# Side-chain variants of a minibinder against a type II secretion protein E domain

A phenylalanine on a strand of the target was the landmark of the binding site, touched by both a helix and a strand of the starting binder. The target was a bacterial type II secretion system protein E domain-containing protein from Pseudomonadota, and the binder was a 73-residue minibinder. All structures were modeled, and every binding effect was a prediction drawn from them rather than a measurement.

Target sequence: MTGHQVFSTLHTNSALGAFPRLLDIGVLPDIMAGNIIGVIAQRLVRMLCVHCKEAYAPTPEERQVLGAAGAKTSYIYSAVGCARCGNKGYKGRCAVMELLVMDSDLDELVARRATARELRAAAFANDFRPLAEEGIARVLDGTTNLAEVARAIDLTGRVS

Starting binder sequence: QNPRELMKNIAEILEKIKKEEGINDPESIRKMKEKLAKLGEKLEKESPYRYIIIFIGMPRKIFERLKKKLEQQ

Computed backbone of the complex, before any changes:
Amino acid sequence: MTGHQVFSTLHTNSALGAFPRLLDIGVLPDIMAGNIIGVIAQRLVRMLCVHCKEAYAPTPEERQVLGAAGAKTSYIYSAVGCARCGNKGYKGRCAVMELLVMDSDLDELVARRATARELRAAAFANDFRPLAEEGIARVLDGTTNLAEVARAIDLTGRVS
Amino acid sequence: QNPRELMKNIAEILEKIKKEEGINDPESIRKMKEKLAKLGEKLEKESPYRYIIIFIGMPRKIFERLKKKLEQQ
Repeated sequence: MTGHQVFSTLHTNSALGAFPRLLDIGVLPDIMAGNIIGVIAQRLVRMLCVHCKEAYAPTPEERQVLGAAGAKTSYIYSAVGCARCGNKGYKGRCAVMELLVMDSDLDELVARRATARELRAAAFANDFRPLAEEGIARVLDGTTNLAEVARAIDLTGRVS
Repeated sequence: QNPRELMKNIAEILEKIKKEEGINDPESIRKMKEKLAKLGEKLEKESPYRYIIIFIGMPRKIFERLKKKLEQQ
């Protein structure tokens, strides 16, 4: 065994979204299972301007999106705009990343064309931390806001 | 982190992990770094803000260690 490593890229919304996308372009499930060892997905979000961002108490709707980690959060931040950020309210970008590690359970599910729900459940059982969780952490620590995270990351999977 | 920076970071982490595992083949490491650099250039040109990287043929324990290192940053 030579241990050759292949790296490829794909346009999808998430690491788990890679599998339906690969099926759509004709990659057989049996080829994916056992050959793909991991998937990294990254999104850039704008960072709030540190000079003008403003704290506010999340609305009930925002608390639902923030989930259990945000249930006791007193404040999150809004973009405002000042001379330092060209009145946009944002300056710079940060990365939000998720790293999926394939295991035998996920490989079997992929080989059987399991549903997205089944793949997601198996991934969570294997300590998968999705983009939404990382994005929410950046909202909670004041790096960015929910508008930026919602723009870049699918939050429909979050149940508060 | 832009795609070139991420690929360089991944290459440096993988080189360190491979050396720690006793897999110190300079030519294999050089080829790995070259592939990652080319991927970073492609991603920066085509989709610098939104991308997915698929890893094939790497021992899973090495990828697990890579994941942990990236999550610590």

The binder's strand, Arg50 to Ile56, formed backbone hydrogen bonds with two target strands, one carrying that phenylalanine, Phe7, and the other Ile40. The binder's second helix lay over target Phe7 and Thr9, and its third over target Ile37, Leu99 and Val101. Each round made one mutation in the parent, meaning the best binder so far.

Round 1. Ile56→Glu was predicted to make the binder hold the target more tightly. At the end of the binder's strand, both residues paired with the backbone of target Val6 and lay against Val6, Asn35 and Ile36. Elsewhere, binder Lys35 gained contact with target Phe7, while binder Leu6 lost target Met97. These shifts did not clearly explain the gain. Glu56 was carried forward.

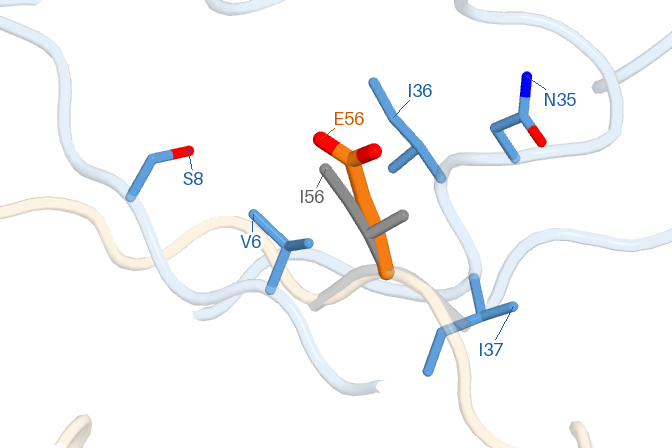
Ile56→Glu near target Val6, Asn35 and Ile36, with the old side chain gray, the new one orange and target residues blue. Each close-up shows one of several predicted models, with close polar atoms joined by dashes; the discussion ignores those that don't recur across predictions.

Round 2. Binding was computed for Glu56→Lys, which weakened it. Glutamate had rested against target Val6, Asn35 and Ile36, whereas the lysine variant could not be placed reliably. The reversed charge may have been unfavorable, although none of those neighbors was charged. Glu56 stayed.

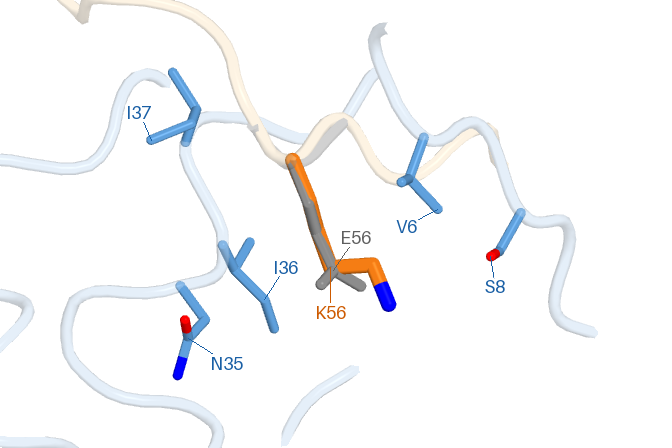
Glu56→Lys near target Val6, Asn35 and Ile36.

Round 3. Glu56→Asp made the binder far inferior to the parent in predicted binding. Aspartate kept the charge but was one methylene shorter, and no dependable complex emerged. Negative charge alone therefore seemed insufficient, and glutamate's length may have let it touch target Val6 and Ile36 while keeping its carboxylate solvated. The mutation was dropped.

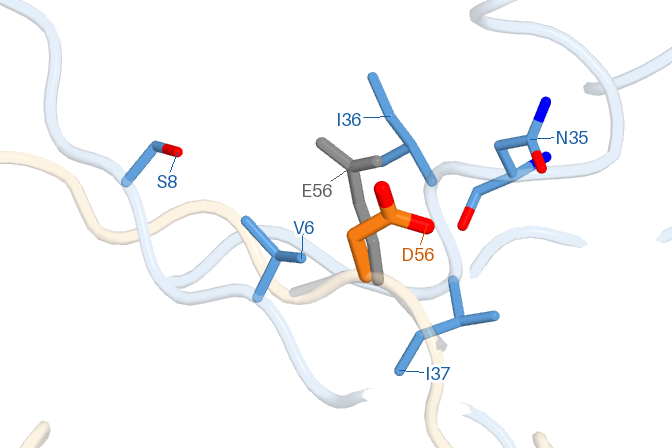
Glu56→Asp beside target Val6, Asn35 and Ile36.

Round 4. The binder bearing Leu36→Arg was expected to engage the target much less tightly than the parent. Leucine, in the second helix, had leaned on the ring of target Phe7. The variant's position was uncertain, plausibly because a long, charged side chain suited this hydrophobic contact poorly. Leu36 was retained.

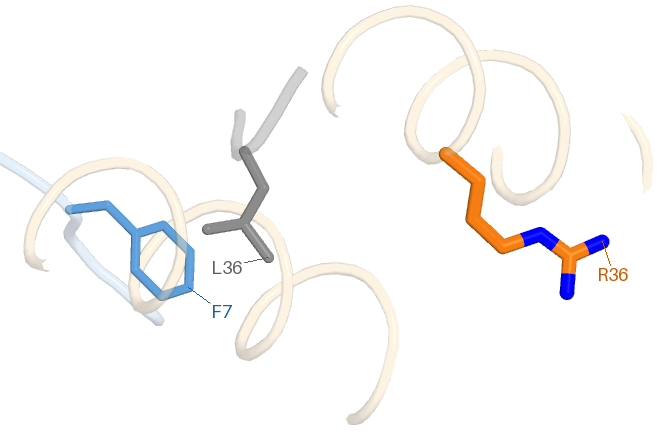
Leu36→Arg beside target Phe7, with the variant laid onto the parent's pose.

Round 5. Modeled binding with Arg60→Gln worsened sharply. From the third helix, arginine had touched target Val101, Met102 and Asp103, hydrogen-bonded to the Met102 backbone and formed a salt bridge with Asp107. The variant had no trustworthy bound arrangement and was discarded. Shorter and neutral, glutamine probably could not reproduce those interactions.

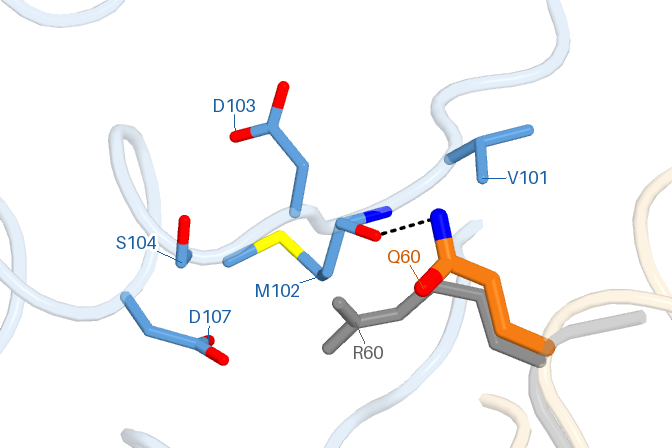
Arg60→Gln near target Val101, Met102, Asp103 and Asp107.

Round 6. With Ile54→Asn, the binder was predicted to hold the target far more loosely. In the middle of the strand, isoleucine had paired with the backbone of target Ser8 and nestled against Leu10 and Ile36. Burying a polar amide among those aliphatic groups was likely costly, though the variant could not be positioned with confidence. Ile54 stayed.

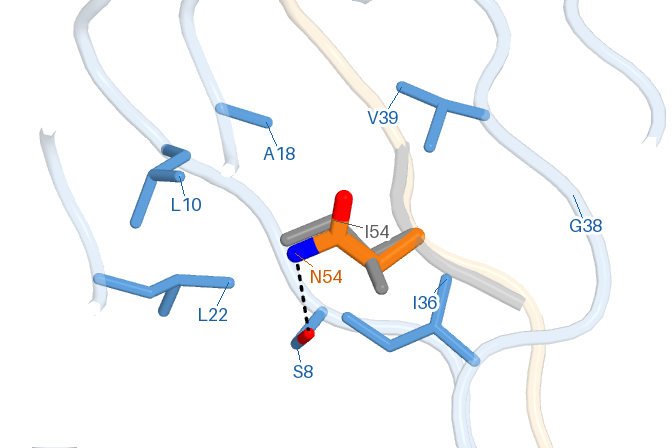
Ile54→Asn among target Ser8, Leu10, Ile36 and Val39.

Round 7. Binding was modeled for Arg60→Phe, which hurt it severely. An aromatic ring could supply neither arginine's hydrogen bond to target Met102 nor its salt bridge to Asp107, and no reliable complex was obtained. Together with the glutamine result, this suggested that neither polarity nor bulk alone could replace a long cationic side chain. Arg60 was kept.

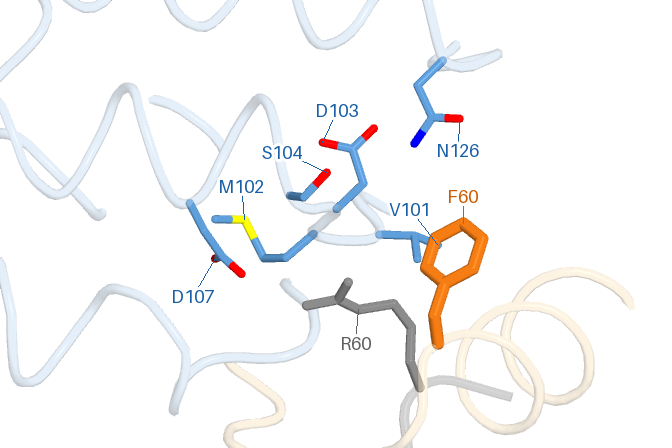
Arg60→Phe near target Met102, Asp103 and Asp107, with the variant laid onto the parent's pose.

Round 8. In predicted binding, Lys67→Trp left the binder far below the parent. This third-helix lysine had stretched across target Leu99 and Val101 and hydrogen-bonded to the backbone of Asp127. A rigid indole may have been too bulky to do the same, although the variant's placement remained unresolved. The parent was unchanged.

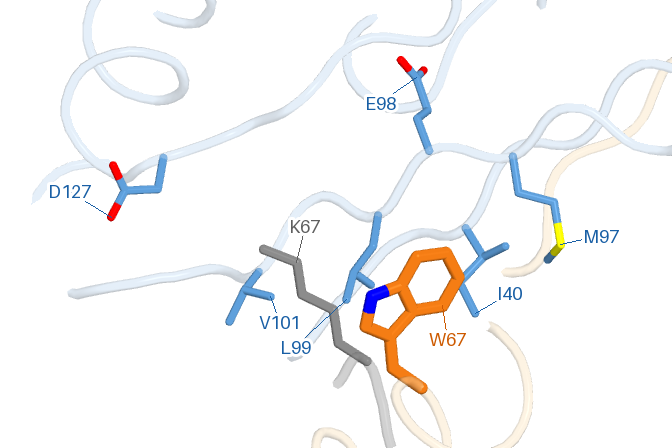
Lys67→Trp near target Leu99, Val101 and Asp127.

Round 9. The binder bearing Tyr49→Leu was computed to engage the target less tightly than the parent. In the loop before the strand, tyrosine had paired with the backbone of target Leu44 and lain against Leu44 and Arg93. The variant gave no dependable structure, but leucine presumably lacked the flat aromatic face that suits an arginine neighbor. Tyr49 remained.

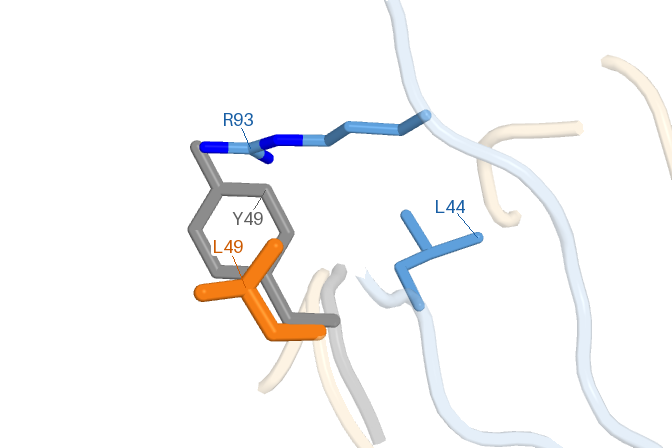
Tyr49→Leu beside target Leu44 and Arg93.

Round 10. Predicted binding with Met58→Glu fell steeply. Methionine, in the loop after the strand, had touched target Gln5, Phe7 and Ile37. A carboxylate would probably have shed water without compensation on this largely nonpolar patch. The variant could not be seated reliably and was set aside.

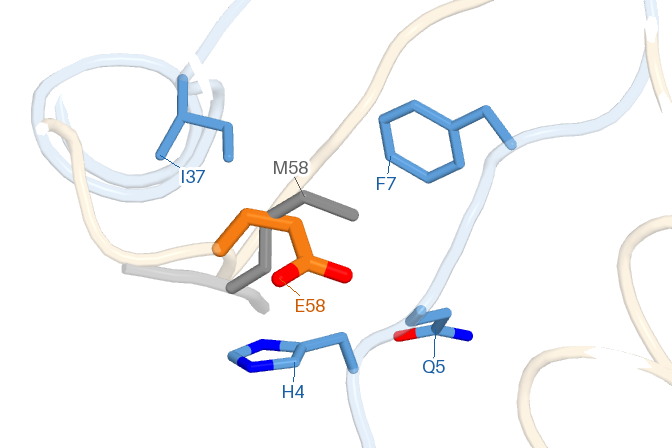
Met58→Glu near target Gln5, Phe7 and Ile37.

Round 11. Ile52→Thr was predicted to make the binder hold the target far more tightly. On the strand, isoleucine had pressed against target Thr12, Ser14 and Ala41. Threonine gave up that packing, kept the backbone hydrogen bond to target Thr9, and added a hydrogen bond to Thr12 and backbone pairing with Leu10. Binder Leu6 also regained target Met97, and binder Ile54 reached target Leu22. A smaller, hydroxyl-bearing residue that still favors strands apparently suited this partly polar spot. Thr52 was carried forward.

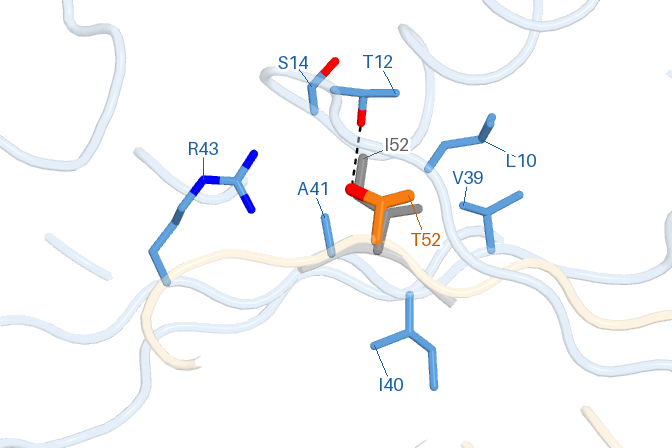
Ile52→Thr among target Leu10, Thr12, Ser14 and Ala41.

Round 12. Binding was computed for Phe55→His, which greatly weakened it. This strand phenylalanine had contacted target Phe7, Ile37, Gly38 and Ile40 while its backbone paired with Ile37 and Gly38. The histidine variant lacked a credible bound position, perhaps because its smaller, more polar ring covered that hydrophobic surface poorly. Phe55 was retained.

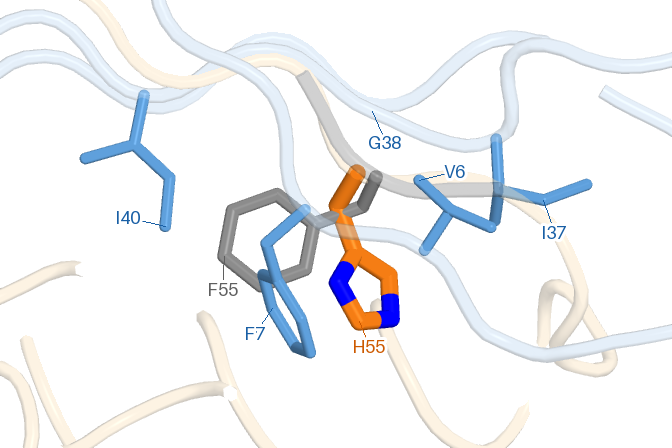
Phe55→His among target Phe7, Ile37, Gly38 and Ile40.

Round 13. Ile53→Val left the binder on par with the parent in predicted binding. Both strand residues paired with the backbone of target Ile40, so the missing methyl group seemed to matter little. Binder Lys18 lost its hydrogen bond to target Gln5 without evident cost. The mutation was not adopted.

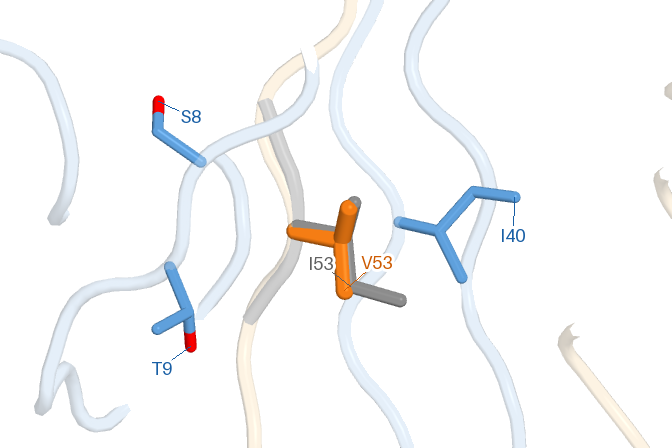
Ile53→Val near target Ser8, Thr9 and Ile40.

Round 14. The binder bearing Arg50→Asp was expected to engage the target about as tightly as the parent. At the start of the strand, arginine had hydrogen-bonded to target Asn13 and the Thr12 backbone but sat near the like-charged Arg43. Aspartate traded those bonds for a salt bridge with target Arg43 and a hydrogen bond to the Leu44 backbone. Binder Tyr49 lost its own pairing with that leucine, while binder Thr52 gained contact with target Ala41. Gains and losses appeared to cancel, and Arg50 stayed.

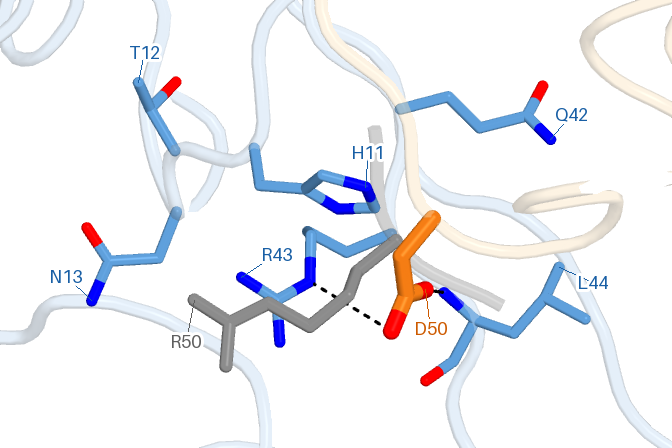
Arg50→Asp near target Thr12, Asn13, Arg43 and Leu44.

Round 15. Modeled binding with Leu6→Ile improved. Leucine, in the first helix, had rested on target Met97, whereas isoleucine only grazed Gln42, Leu44, Ala95 and Met97. Binder Gln1 exchanged its hydrogen bond to target Gln42 for bonds to the backbones of Arg93 and Ala95, and binder Met32 reached target Gln5. Binder Lys18 and Leu39 lost their respective contacts with target Gln5 and Phe7. The benefit may thus have come indirectly, through a resettled amino terminus. Ile6 was carried forward.

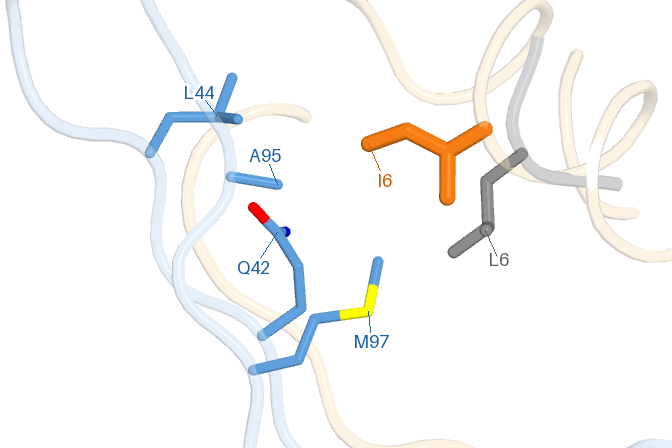
Leu6→Ile near target Gln42, Leu44, Ala95 and Met97.

Round 16. With Ile53→Val, now made in the Ile6 background, the binder was predicted to hold the target much as the parent did. Backbone pairing with target Ile40 again persisted. Binder Ile6 gained contact with target Gln42, and binder Ile54 exchanged target Ser8 and Val39 for Leu22, with no apparent net effect. Ile53 was kept.

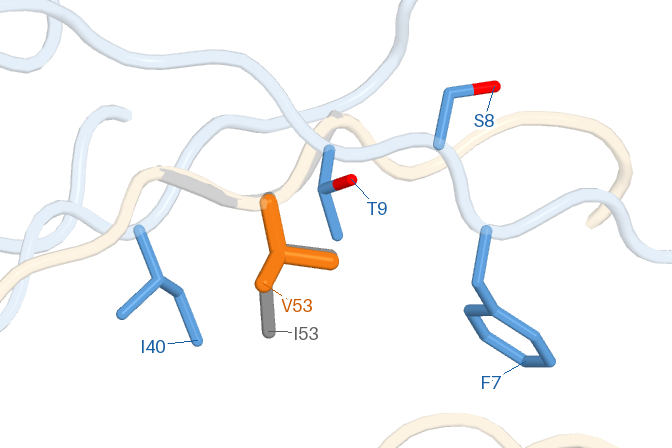
Ile53→Val beside target Phe7, Ser8, Thr9 and Ile40.

Round 17. Binding was modeled for Lys67→Arg, which neither helped nor hurt it. Arginine preserved the contacts with target Leu99, Val101 and the Asp127 backbone. It lost lysine's salt bridge to Asp127, but lay against that residue and added a hydrogen bond to the backbone of target Asn126. Unlike tryptophan, either flexible cation seemed to fit. Lys67 remained.

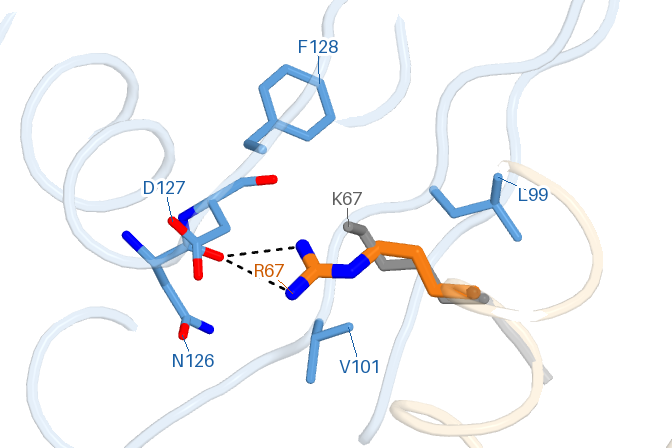
Lys67→Arg near target Leu99, Val101, Asn126 and Asp127.

Round 18. Ile53→Tyr made the binder far inferior to the parent in predicted binding. Tyrosine kept the backbone pairing with target Ile40 and added packing against Thr9 and Ile40. However, binder Gln1 lost its bond to target Ala95, and binder Ile54 again exchanged target Ser8 and Val39 for Leu22. Valine had produced that same exchange harmlessly, so the contacts did not fully explain the drop, though the large ring may have crowded the interface. The mutation was rejected.

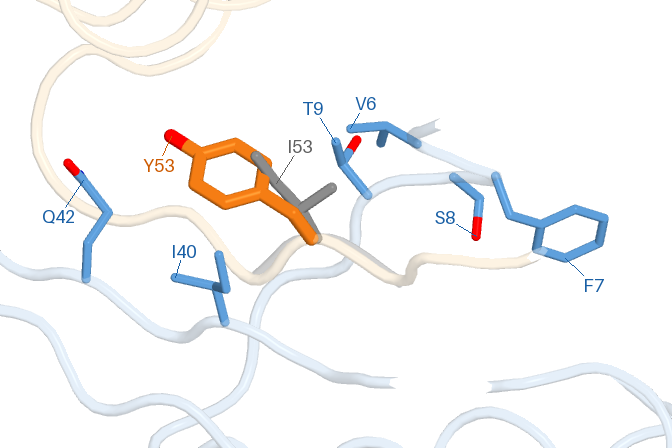
Ile53→Tyr near target Phe7, Thr9, Ile40 and Gln42.

The best design was that of round 15, combining Leu6→Ile, Ile52→Thr and Ile56→Glu. It was predicted to bind far better than the start, and its interface was modeled with confidence.

Final binder sequence: QNPREIMKNIAEILEKIKKEEGINDPESIRKMKEKLAKLGEKLEKESPYRYTIIFEGMPRKIFERLKKKLEQQ

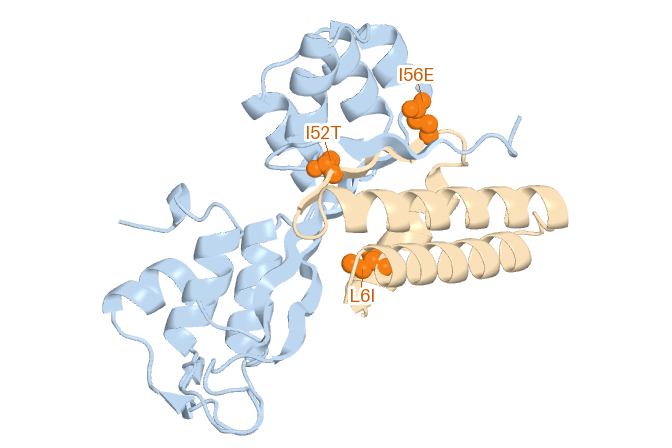
The final complex, with the target pale blue, the binder pale orange and the side chains from Leu6→Ile, Ile52→Thr and Ile56→Glu as orange spheres.

Overall, the predictions favored a binder strand paired along its backbone with both target strands and supported by hydrophobic side chains: Ile54 against target Leu10 and Ile36, and binder Phe55, Met58 and Leu36 around target Phe7. They preferred threonine at binder position 52, within hydrogen-bonding reach of target Thr12, and glutamate at 56 over isoleucine, lysine or aspartate. Position 53 accepted a compact branched residue, either isoleucine or valine. Around the strand, they favored tyrosine at 49, arginine at 60, lysine or arginine at 67 and isoleucine at 6, while position 50 tolerated either arginine or aspartate. They disfavored polar or charged replacements at binder positions 36, 54, 55 and 58, loss of the ring at 49 or the arginine at 60, and bulky aromatics at 53 and 67.